# Mutating a nanobody against a Pseudomonas DUF3509 protein

The target is a DUF3509 domain-containing protein from Pseudomonas.

Target sequence: MSTPLSADAASKILVDAFQPLGCVVSSGADGHDLALGVVDAQGKTLYTEEQLGEADYADPLRLAGYIGTVRSELESRGQTLDSWQMPFITDPDALPPPVFN

Starting nanobody, numbered sequentially along the chain: EVQLVESGGGVVQPGGSLRLSCAASGFTSGNPVMYWYRQAAGIERELIASILGDVPLYYVDSVKGRFTISRDNSENTMYLQMNSLRAEDTGLYYCAANERPTGYYEDDEDLDYWGQGTLVTVSS

Predicted structure:
Amino acid sequence: MSTPLSADAASKILVDAFQPLGCVVSSGADGHDLALGVVDAQGKTLYTEEQLGEADYADPLRLAGYIGTVRSELESRGQTLDSWQMPFITDPDALPPPVFN
Amino acid sequence: EVQLVESGGGVVQPGGSLRLSCAASGFTSGNPVMYWYRQAAGIERELIASILGDVPLYYVDSVKGRFTISRDNSENTMYLQMNSLRAEDTGLYYCAANERPTGYYEDDEDLDYWGQGTLVTVSS
Repeated sequence: MSTPLSADAASKILVDAFQPLGCVVSSGADGHDLALGVVDAQGKTLYTEEQLGEADYADPLRLAGYIGTVRSELESRGQTLDSWQMPFITDPDALPPPVFN
Repeated sequence: EVQLVESGGGVVQPGGSLRLSCAASGFTSGNPVMYWYRQAAGIERELIASILGDVPLYYVDSVKGRFTISRDNSENTMYLQMNSLRAEDTGLYYCAANERPTGYYEDDEDLDYWGQGTLVTVSS
């Protein structure tokens, strides 16, 4: 049984999903969408999304699929990413705090 | 048509502060990633900070803890608060942006839009 993710829980998952690259996540203009940016160590912006909607981030399977797609594209463009898998969520507030670069 | 206009540059003593502004208009998408670059004479332009919406993405090490990037989305204005200024911060400061804000995998291409720059001089 999967519980829908809050924007905060999805943000915490996203921030950690692209290590060692930096990932920053913010709220969208209306407070329901998420915006994210992935940067390398030199500050080059590698990927951006301004409007990741609740339909895409609140479902853990859809969010995991989205992250997998972005990770695969980054790797195809020459990036080397740490291994990652979708966290097993029983309490979203227990997730590690986001990491900013 | 996209326009970026910097302001707030000037002459300041070491240890002083300046606040730069970049007024942005004409974007066809919502909140593009915006950037501050600087260029000293005889040196290639240096990315110093970037921001997505109102959340900072990046600071170069030489400015961390001294400079703060911010953005007022309601007025489409980006700011750079520069504190504890040093002689090596002297240069022409540019704001810049891309027009590809959503789902974009950035190539190694130059940014689409640049302002004309505002001069910052740190001297005693």

All structures and binding outcomes here are predictions drawn from modeled interfaces, not measurements.

## 1. p.Thr102Lys/p.Tyr105Arg/p.Asp107Trp

The predicted effect of p.Thr102Lys/p.Tyr105Arg/p.Asp107Trp on binding is a reduction relative to the parent, meaning the best design so far. In the starting binder's CDR3, Tyr105 rests against target Tyr47, Glu73 and Arg77, while Thr102 and Asp107 only graze the surface.

The mutant cannot be placed reliably, so its contacts are unknown. Swapping an aromatic ring for a positive charge near target Arg77 may be unfavorable, but any of the three mutations could be responsible. The starting design remains the parent.

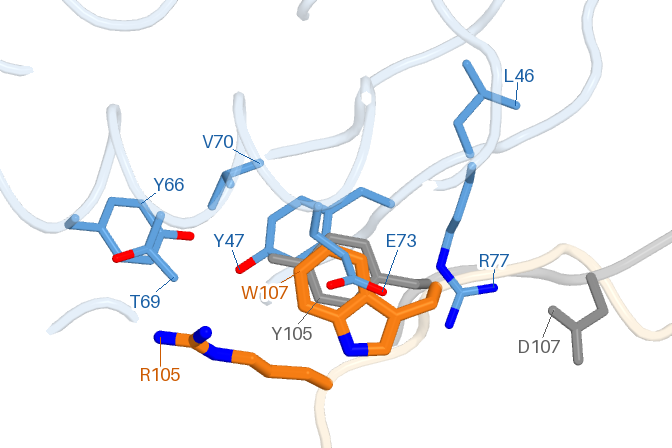
Mutations p.Tyr105Arg/p.Asp107Trp, laid onto the parent's pose, with target Tyr47, Glu73 and Arg77; old side chains are gray, new ones orange and target residues blue. Each close-up shows one of several predicted models, with close polar atoms joined by dashes; some don't hold up in repeat predictions, and the text doesn't count them.

## 2. p.Tyr104Phe

Introducing p.Tyr104Phe into the binder greatly increases its predicted affinity. Tyr104, in CDR3, makes a backbone-to-backbone hydrogen bond with target Thr48. Phe104 instead settles between the target's strand residue Tyr47 and its helix residues Val70, Glu73, Leu74 and Arg77. Burying a hydroxyl without a partner is costly, so removing it probably lets the ring enter this largely nonpolar site.

Binder Gly30 and Thr102 also gain hydrogen bonds to target Glu50. This mutant becomes the parent.

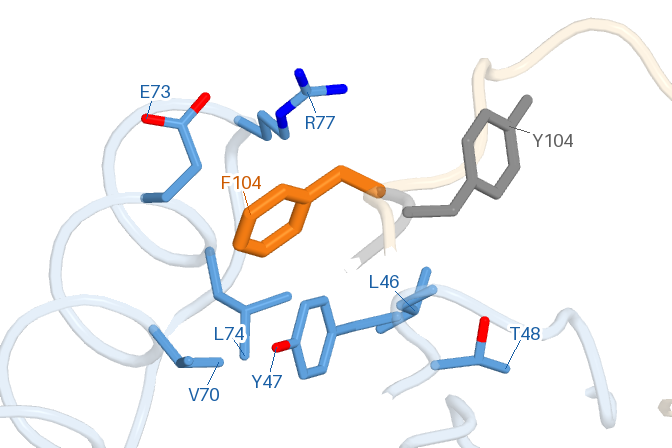
Mutation p.Tyr104Phe with target Tyr47, Thr48, Val70, Glu73, Leu74 and Arg77.

## 3. p.Gly103Lys

With p.Gly103Lys, predicted affinity stays about where it was. The CDR3 lysine keeps glycine's backbone hydrogen bond to target Thr48, lies along Tyr47 and Glu49, and forms a salt bridge with the latter.

Elsewhere, binder Gly30 loses its bond to target Glu50, and binder Leu52 shifts from target Val24 and Leu36 to Thr48 and Glu50. These changes may offset the new charge pair. The parent is retained.

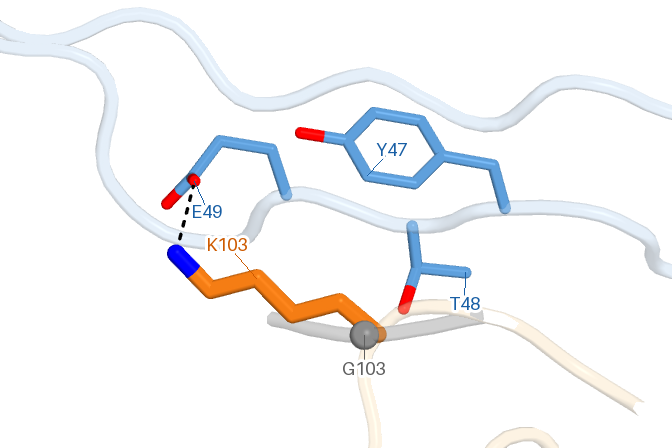
Mutation p.Gly103Lys with target Tyr47, Thr48 and Glu49.

## 4. p.Tyr58Leu/p.Gly103Leu/p.Phe104Val

Placing p.Tyr58Leu/p.Gly103Leu/p.Phe104Val on the binder sends predicted binding far below the parent's. In the parent, CDR2 Tyr58 lies against target loop residues Gln42 and Gly43 and hydrogen-bonds to the Gln42 backbone. Binder Gly103 pairs with the target strand, and Phe104 reaches the helix.

No trustworthy pose emerges for the mutant. Losing two aromatic rings plausibly weakens two patches at once, though the individual costs cannot be separated. None of these mutations is kept.

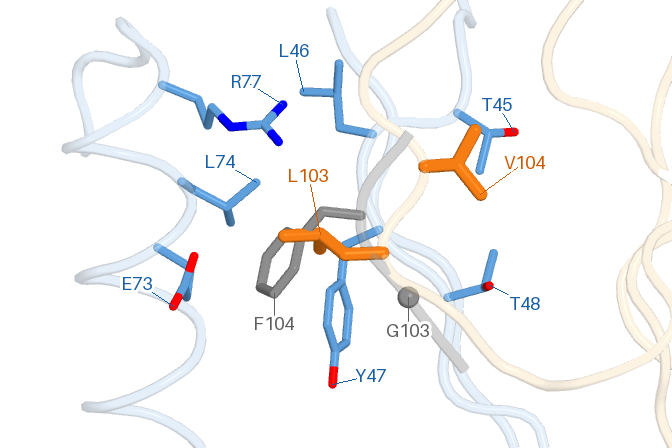
Mutations p.Gly103Leu/p.Phe104Val with target Tyr47, Thr48, Glu73, Leu74 and Arg77.

## 5. p.Leu57Ile/p.Tyr105Phe/p.Asp107Leu

The effect of p.Leu57Ile/p.Tyr105Phe/p.Asp107Leu on computed binding, judged against the parent, is a large reduction. Ile57 in CDR2 touches target Val24 and Val39, as leucine does. Binder Phe105 keeps the backbone bond to target Leu46 but loses contact with Tyr47, and binder Leu107 cannot reproduce aspartate's salt bridge to target Lys44.

Either loss could matter, as could the altered branching at position 57. The parent stands.

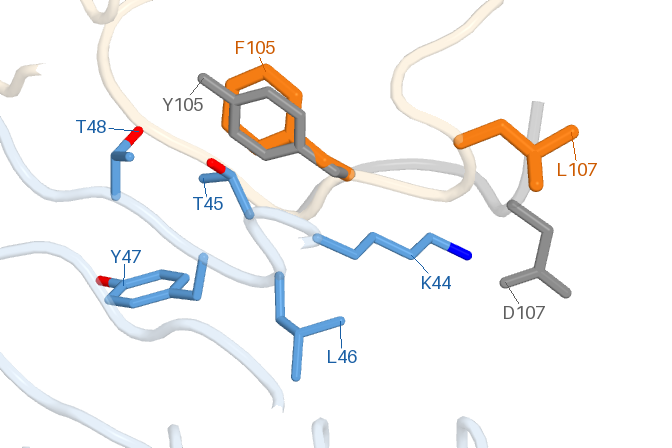
Mutations p.Tyr105Phe/p.Asp107Leu with target Lys44 through Thr48.

## 6. p.Glu106Tyr

Introducing p.Glu106Tyr decreases the binder's predicted affinity. Glu106 in CDR3 only brushes target Lys44 and Arg77, whereas tyrosine leans against Arg77. A negative charge near two positive side chains may be worth more than the added packing, since electrostatic attraction does not require close contact. Glu106 stays.

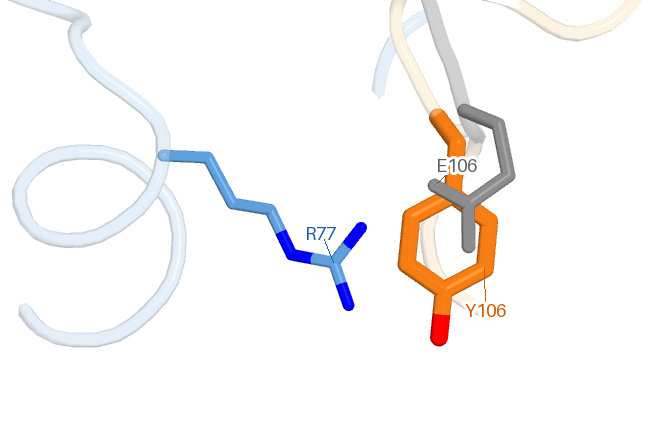
Mutation p.Glu106Tyr with target Arg77.

## 7. p.Val33Leu

With p.Val33Leu, modeled affinity falls. Val33 in CDR1 makes glancing contact with target Thr45 and Thr48. The longer leucine sits against Thr45, but the hydrogen bond from binder Gly30 to target Glu50 disappears. The extra bulk may nudge CDR1 out of position, and the mutation is dropped.

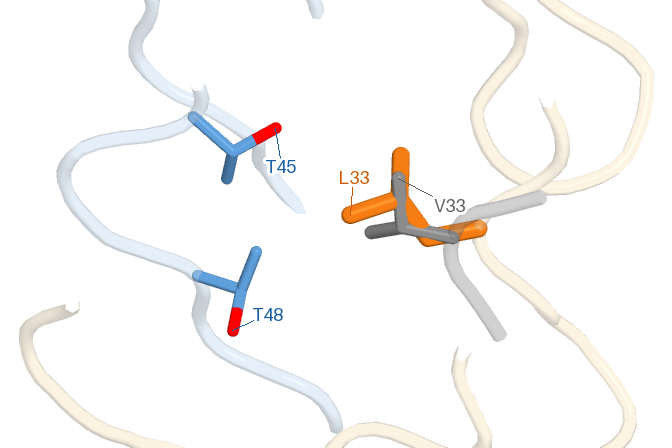
Mutation p.Val33Leu with target Thr45 and Thr48.

## 8. p.Leu57Val

For p.Leu57Val, predicted binding is sharply down against the parent. Both side chains contact Val24 and Val39 on the target's strands, so the local partners do not explain the size of the loss.

Elsewhere, binder Val33 gains contact with target Thr48, and binder Asp107 loses its salt bridge to target Lys44. The shorter valine may force the binder to adjust to reach the same hydrophobic patch. Leu57 is retained.

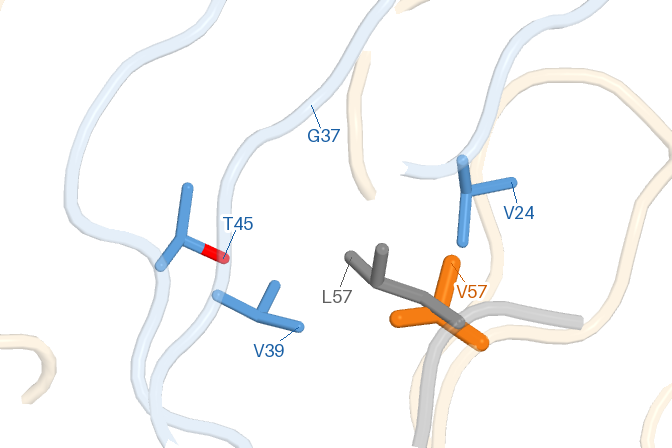
Mutation p.Leu57Val with target Val24, Gly37, Val39 and Thr45.

## 9. p.Leu52Phe/p.Gly103Lys/p.Asp112Leu

The predicted effect of p.Leu52Phe/p.Gly103Lys/p.Asp112Leu on binding is an improvement. In CDR2, Leu52 contacts target Val24 and Leu36, while Phe52 lies across Thr48, Glu49 and Glu50. Binder Lys103 again pairs with target Glu49, and CDR3 position 112 has no stable contact before or after. Binder Asn31 gains packing against target Glu50, while binder Gly30, Pro101 and Thr102 each lose a contact in that area.

The lysine alone is neutral in mutant 3, so the gain appears to need at least one other mutation. The broad Phe52 ring is a plausible contributor, but it is not tested alone. All three mutations pass into the new parent.

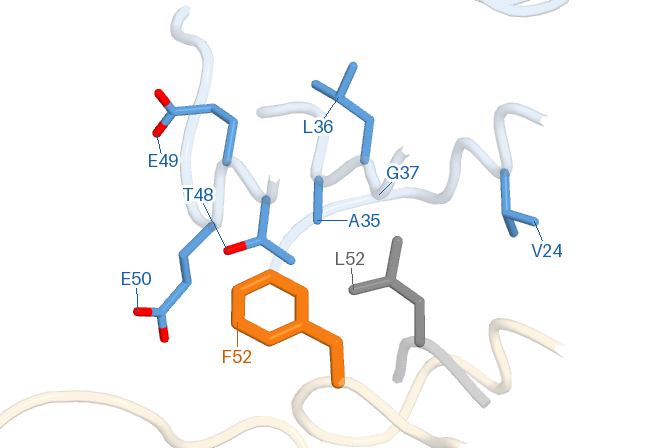
Mutation p.Leu52Phe with target Val24, Leu36, Thr48, Glu49 and Glu50.

## 10. p.Asn31Ser/p.Val55Leu/p.Glu106Asp

Introducing p.Asn31Ser/p.Val55Leu/p.Glu106Asp greatly decreases predicted affinity. The binder adopts a different pose. Its CDR1 position 31 gives up a hydrogen bond to target Glu50 and merely skims the stretch from Val39 to Gly43. Its CDR2 position 55 moves from target Val24 and Ser26 to Thr48.

Binder Glu106 forms a salt bridge with target Arg77 in this parent, but the shorter Asp106 has no lasting partner. With the whole binder displaced, this mutant cannot show which mutation is responsible. The parent is unchanged.

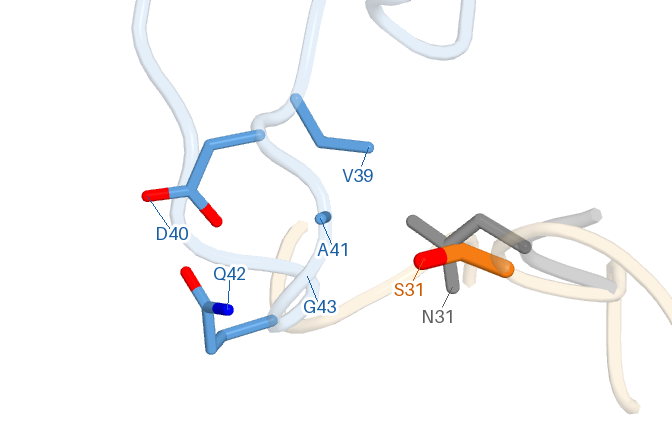
Mutation p.Asn31Ser, with the parent laid onto the new pose, and target Val39 through Gly43.

## 11. p.Asn31Ser

With p.Asn31Ser alone, predicted affinity rises. Asn31 touches and hydrogen-bonds to target Glu50, whereas serine makes no persistent contact. Binder Pro32 now meets Glu50, and binder Phe52 trades target Glu49 for Ala35 and Gly37.

The smaller side chain may give its neighbors room to pack better, which could outweigh a surface hydrogen bond. This mutant becomes the parent.

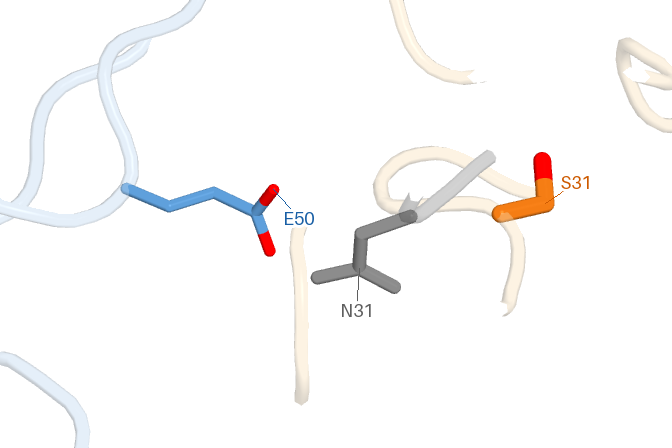
Mutation p.Asn31Ser with target Glu50.

## 12. p.Val55Leu

Placing p.Val55Leu on the binder takes modeled binding far below the parent's. Val55 only grazes target Ser26, but Leu55 lies against Thr45 and Thr48 in a changed pose.

A lightly contacting residue can still matter: compact, β-branched valine may support the shape of CDR2 or fit where leucine cannot. This mutation could also account for much of the loss in mutant 10. Val55 stays.

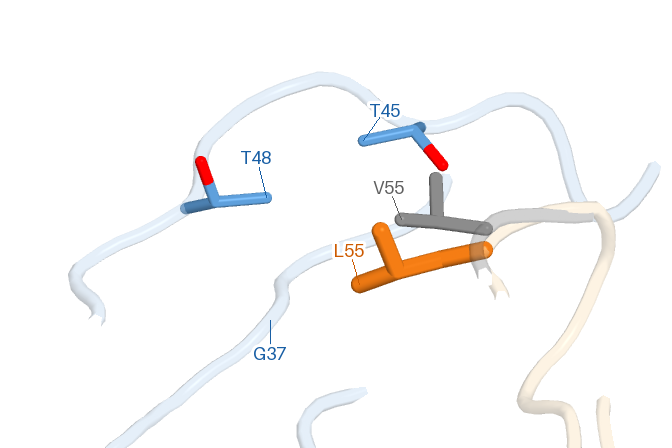
Mutation p.Val55Leu, with the parent laid onto the new pose, and target Gly37, Thr45 and Thr48.

## 13. p.Val55Leu/p.Pro56Gln/p.Glu106Asp

The effect of p.Val55Leu/p.Pro56Gln/p.Glu106Asp on predicted binding is a large reduction. The pose changes again, with binder Leu55 against target Thr48. Binder Gln56 lacks proline's light touch on target Val24, and binder Asp106 lacks the salt bridge to target Arg77.

Leu55 is common to all three repositioned mutants, making it the likeliest cause and obscuring what the other mutations do. The parent is kept.

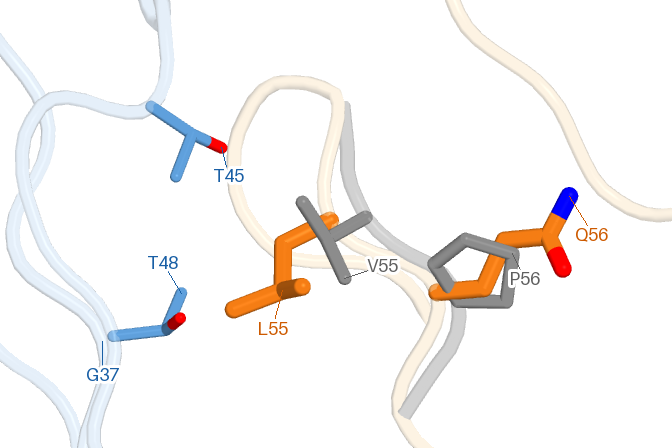
Mutations p.Val55Leu/p.Pro56Gln, with the parent laid onto the new pose, and target Gly37, Thr45 and Thr48.

## 14. p.Asp54Asn/p.Lys103Arg/p.Leu111Phe

Introducing p.Asp54Asn/p.Lys103Arg/p.Leu111Phe lowers computed affinity. Binder positions 54 in CDR2 and 111 in CDR3 have no stable target contact in either form. Arg103 preserves the backbone bond to target Thr48 and the salt bridge to Glu49, though some of its packing shifts from Glu49 to Thr48.

Binder Pro32 leaves target Glu50, and binder Phe52 leaves target Ala35 and Gly37. Reversing these gains from mutant 11 may explain the decline, despite a new hydrogen bond from binder Ser31 to Glu50. No single mutation can be blamed, and none is kept.

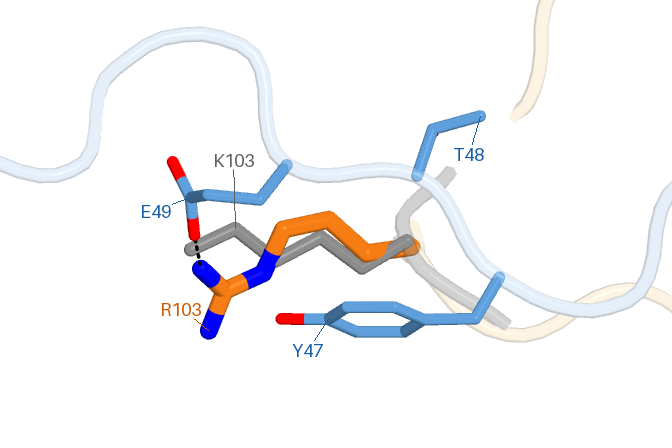
Mutation p.Lys103Arg with target Tyr47, Thr48 and Glu49.

## 15. p.Gly30Lys

With p.Gly30Lys, the binder's expected affinity falls. Gly30 in CDR1 has no regular partner in this parent, and lysine scarcely reaches target Glu50, forming no salt bridge.

Binder Ser31 and Val33 gain contacts, but Pro32 again loses target Glu50, and binder Phe52 slides from target Ala35 and Gly37 to Glu49. Glycine may permit a loop shape that supports the parent's packing. It is retained.

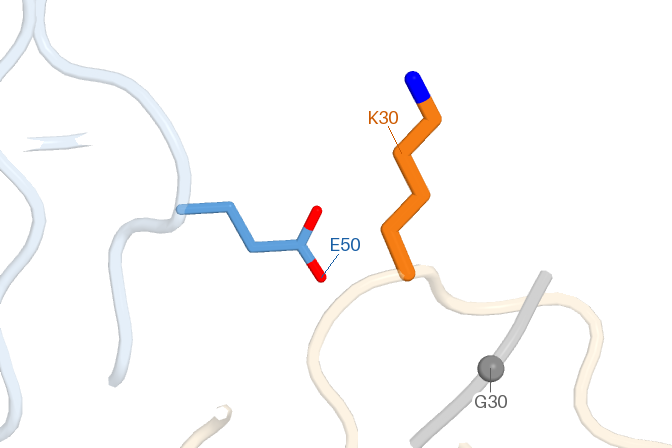
Mutation p.Gly30Lys, with the parent laid onto the new pose, and target Glu50.

## 16. p.Lys103Met

For p.Lys103Met, predicted binding is down against the parent. Methionine keeps the contact with target Tyr47 and the backbone bond to Thr48, but loses both the packing and the salt bridge with Glu49.

Because methionine is similar in size but uncharged, the result suggests that the charge pair helps in this parent, even though adding lysine is neutral in mutant 3. Lys103 stays.

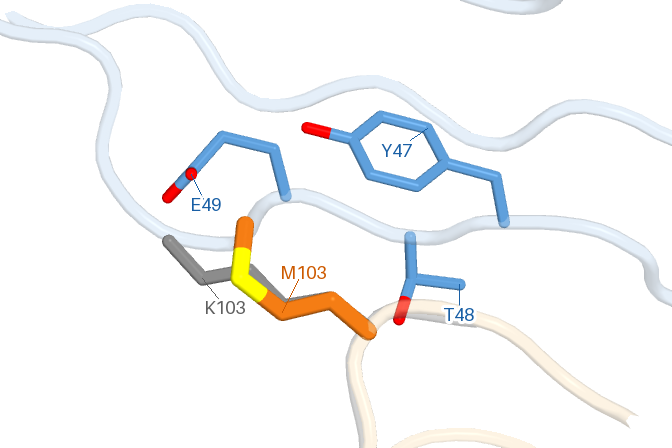
Mutation p.Lys103Met with target Tyr47, Thr48 and Glu49.

## 17. p.Phe104Thr/p.Glu106Asp/p.Asp107Tyr

The predicted effect of p.Phe104Thr/p.Glu106Asp/p.Asp107Tyr on binding is roughly neutral. Thr104 leaves the target helix, stays against Tyr47 and hydrogen-bonds to Thr48, while binder Tyr105 takes over contact with helix residues Glu73, Leu74 and Arg77. Binder Asp106 maintains the Arg77 salt bridge, and position 107 moves from target Lys44 to Thr45 and Thr48, hydrogen-bonding to the latter.

Binder Lys103 loses its packing on target Tyr47, its backbone bond and its salt bridge. CDR3 appears to slip along the target strand so that one aromatic ring substitutes for another, which may explain the even outcome. The parent is kept.

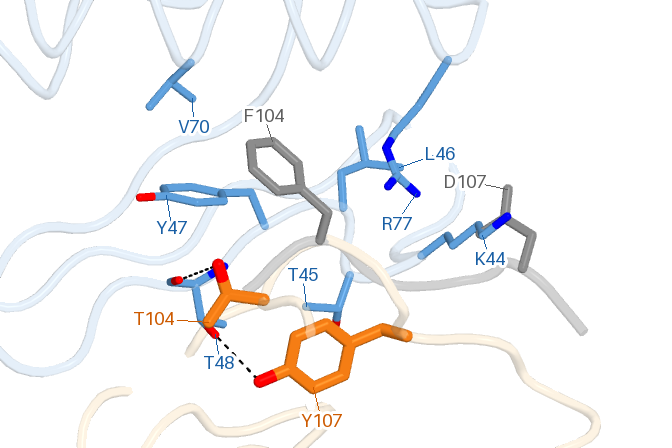
Mutations p.Phe104Thr/p.Asp107Tyr with target Lys44 through Thr48, Val70 and Arg77.

## 18. p.Phe52Tyr

Introducing p.Phe52Tyr decreases predicted affinity. Phe52 spans target Ala35, Leu36, Gly37, Thr48 and Glu50. Tyrosine gives up the first three, adds Glu49 and hydrogen-bonds to the Glu50 backbone. Binder Pro32 loses its Glu50 contact, although binder Asp107 regains a salt bridge to target Lys44.

The hydroxyl probably draws the ring toward a polar partner at the expense of nonpolar packing. Phe52 stays.

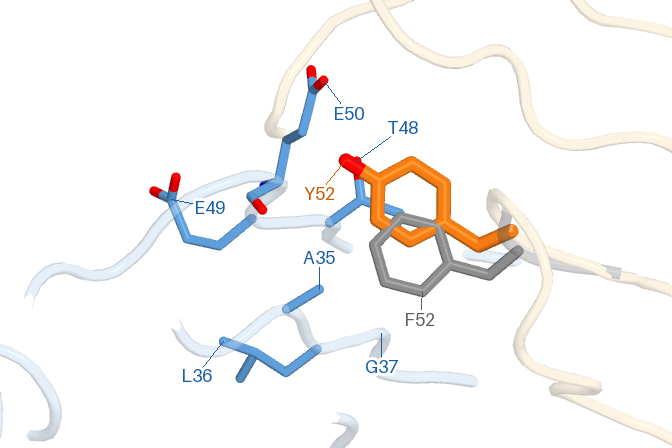
Mutation p.Phe52Tyr with target Ala35 through Gly37 and Thr48 through Glu50.

## The resulting nanobody

The best design overall is mutant 11, which carries p.Asn31Ser/p.Leu52Phe/p.Gly103Lys/p.Tyr104Phe/p.Asp112Leu. It is predicted to bind far better than the starting design, and its interface is modeled with confidence.

Its sequence: EVQLVESGGGVVQPGGSLRLSCAASGFTSGSPVMYWYRQAAGIERELIASIFGDVPLYYVDSVKGRFTISRDNSENTMYLQMNSLRAEDTGLYYCAANERPTKFYEDDEDLLYWGQGTLVTVSS

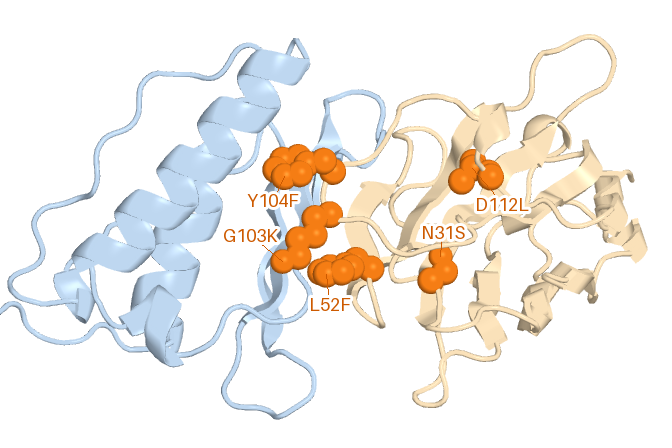
The whole complex, with the target pale blue, the binder pale orange and side chains that differ from the start as orange spheres.

## What this target wants from a binder

The predictions favor a CDR3 that follows the target strand, with binder positions 103 and 105 making backbone bonds to target Thr48 and Leu46, and that presents an aromatic ring to the helix around Leu74. Phenylalanine at 104 serves far better than tyrosine, although Tyr105 can apparently stand in when the loop rearranges. Complementary charges flank the ring: binder Lys103 pairs with target Glu49, and binder Glu106 with target Arg77.

In CDR2, the models favor closely fitted hydrophobic side chains: Phe52 over target Ala35 to Gly37, Leu57 against target Val24 and Val39, and a compact Val55. In CDR1 they prefer small residues at 30 and 31, with Pro32 against target Glu50. Binder Tyr35, Leu47 and Tyr58 meet the target loop from Gln42 to Thr45, though none is tested alone.

The predictions argue against leucine at binder position 55, valine at 57, extra bulk at 30 or 33, a hydroxyl on the ring at 52 or 104, and uncharged replacements for Lys103 or Glu106. Here, a new hydrogen bond or salt bridge tends not to improve predicted binding when it comes at the cost of existing nonpolar packing.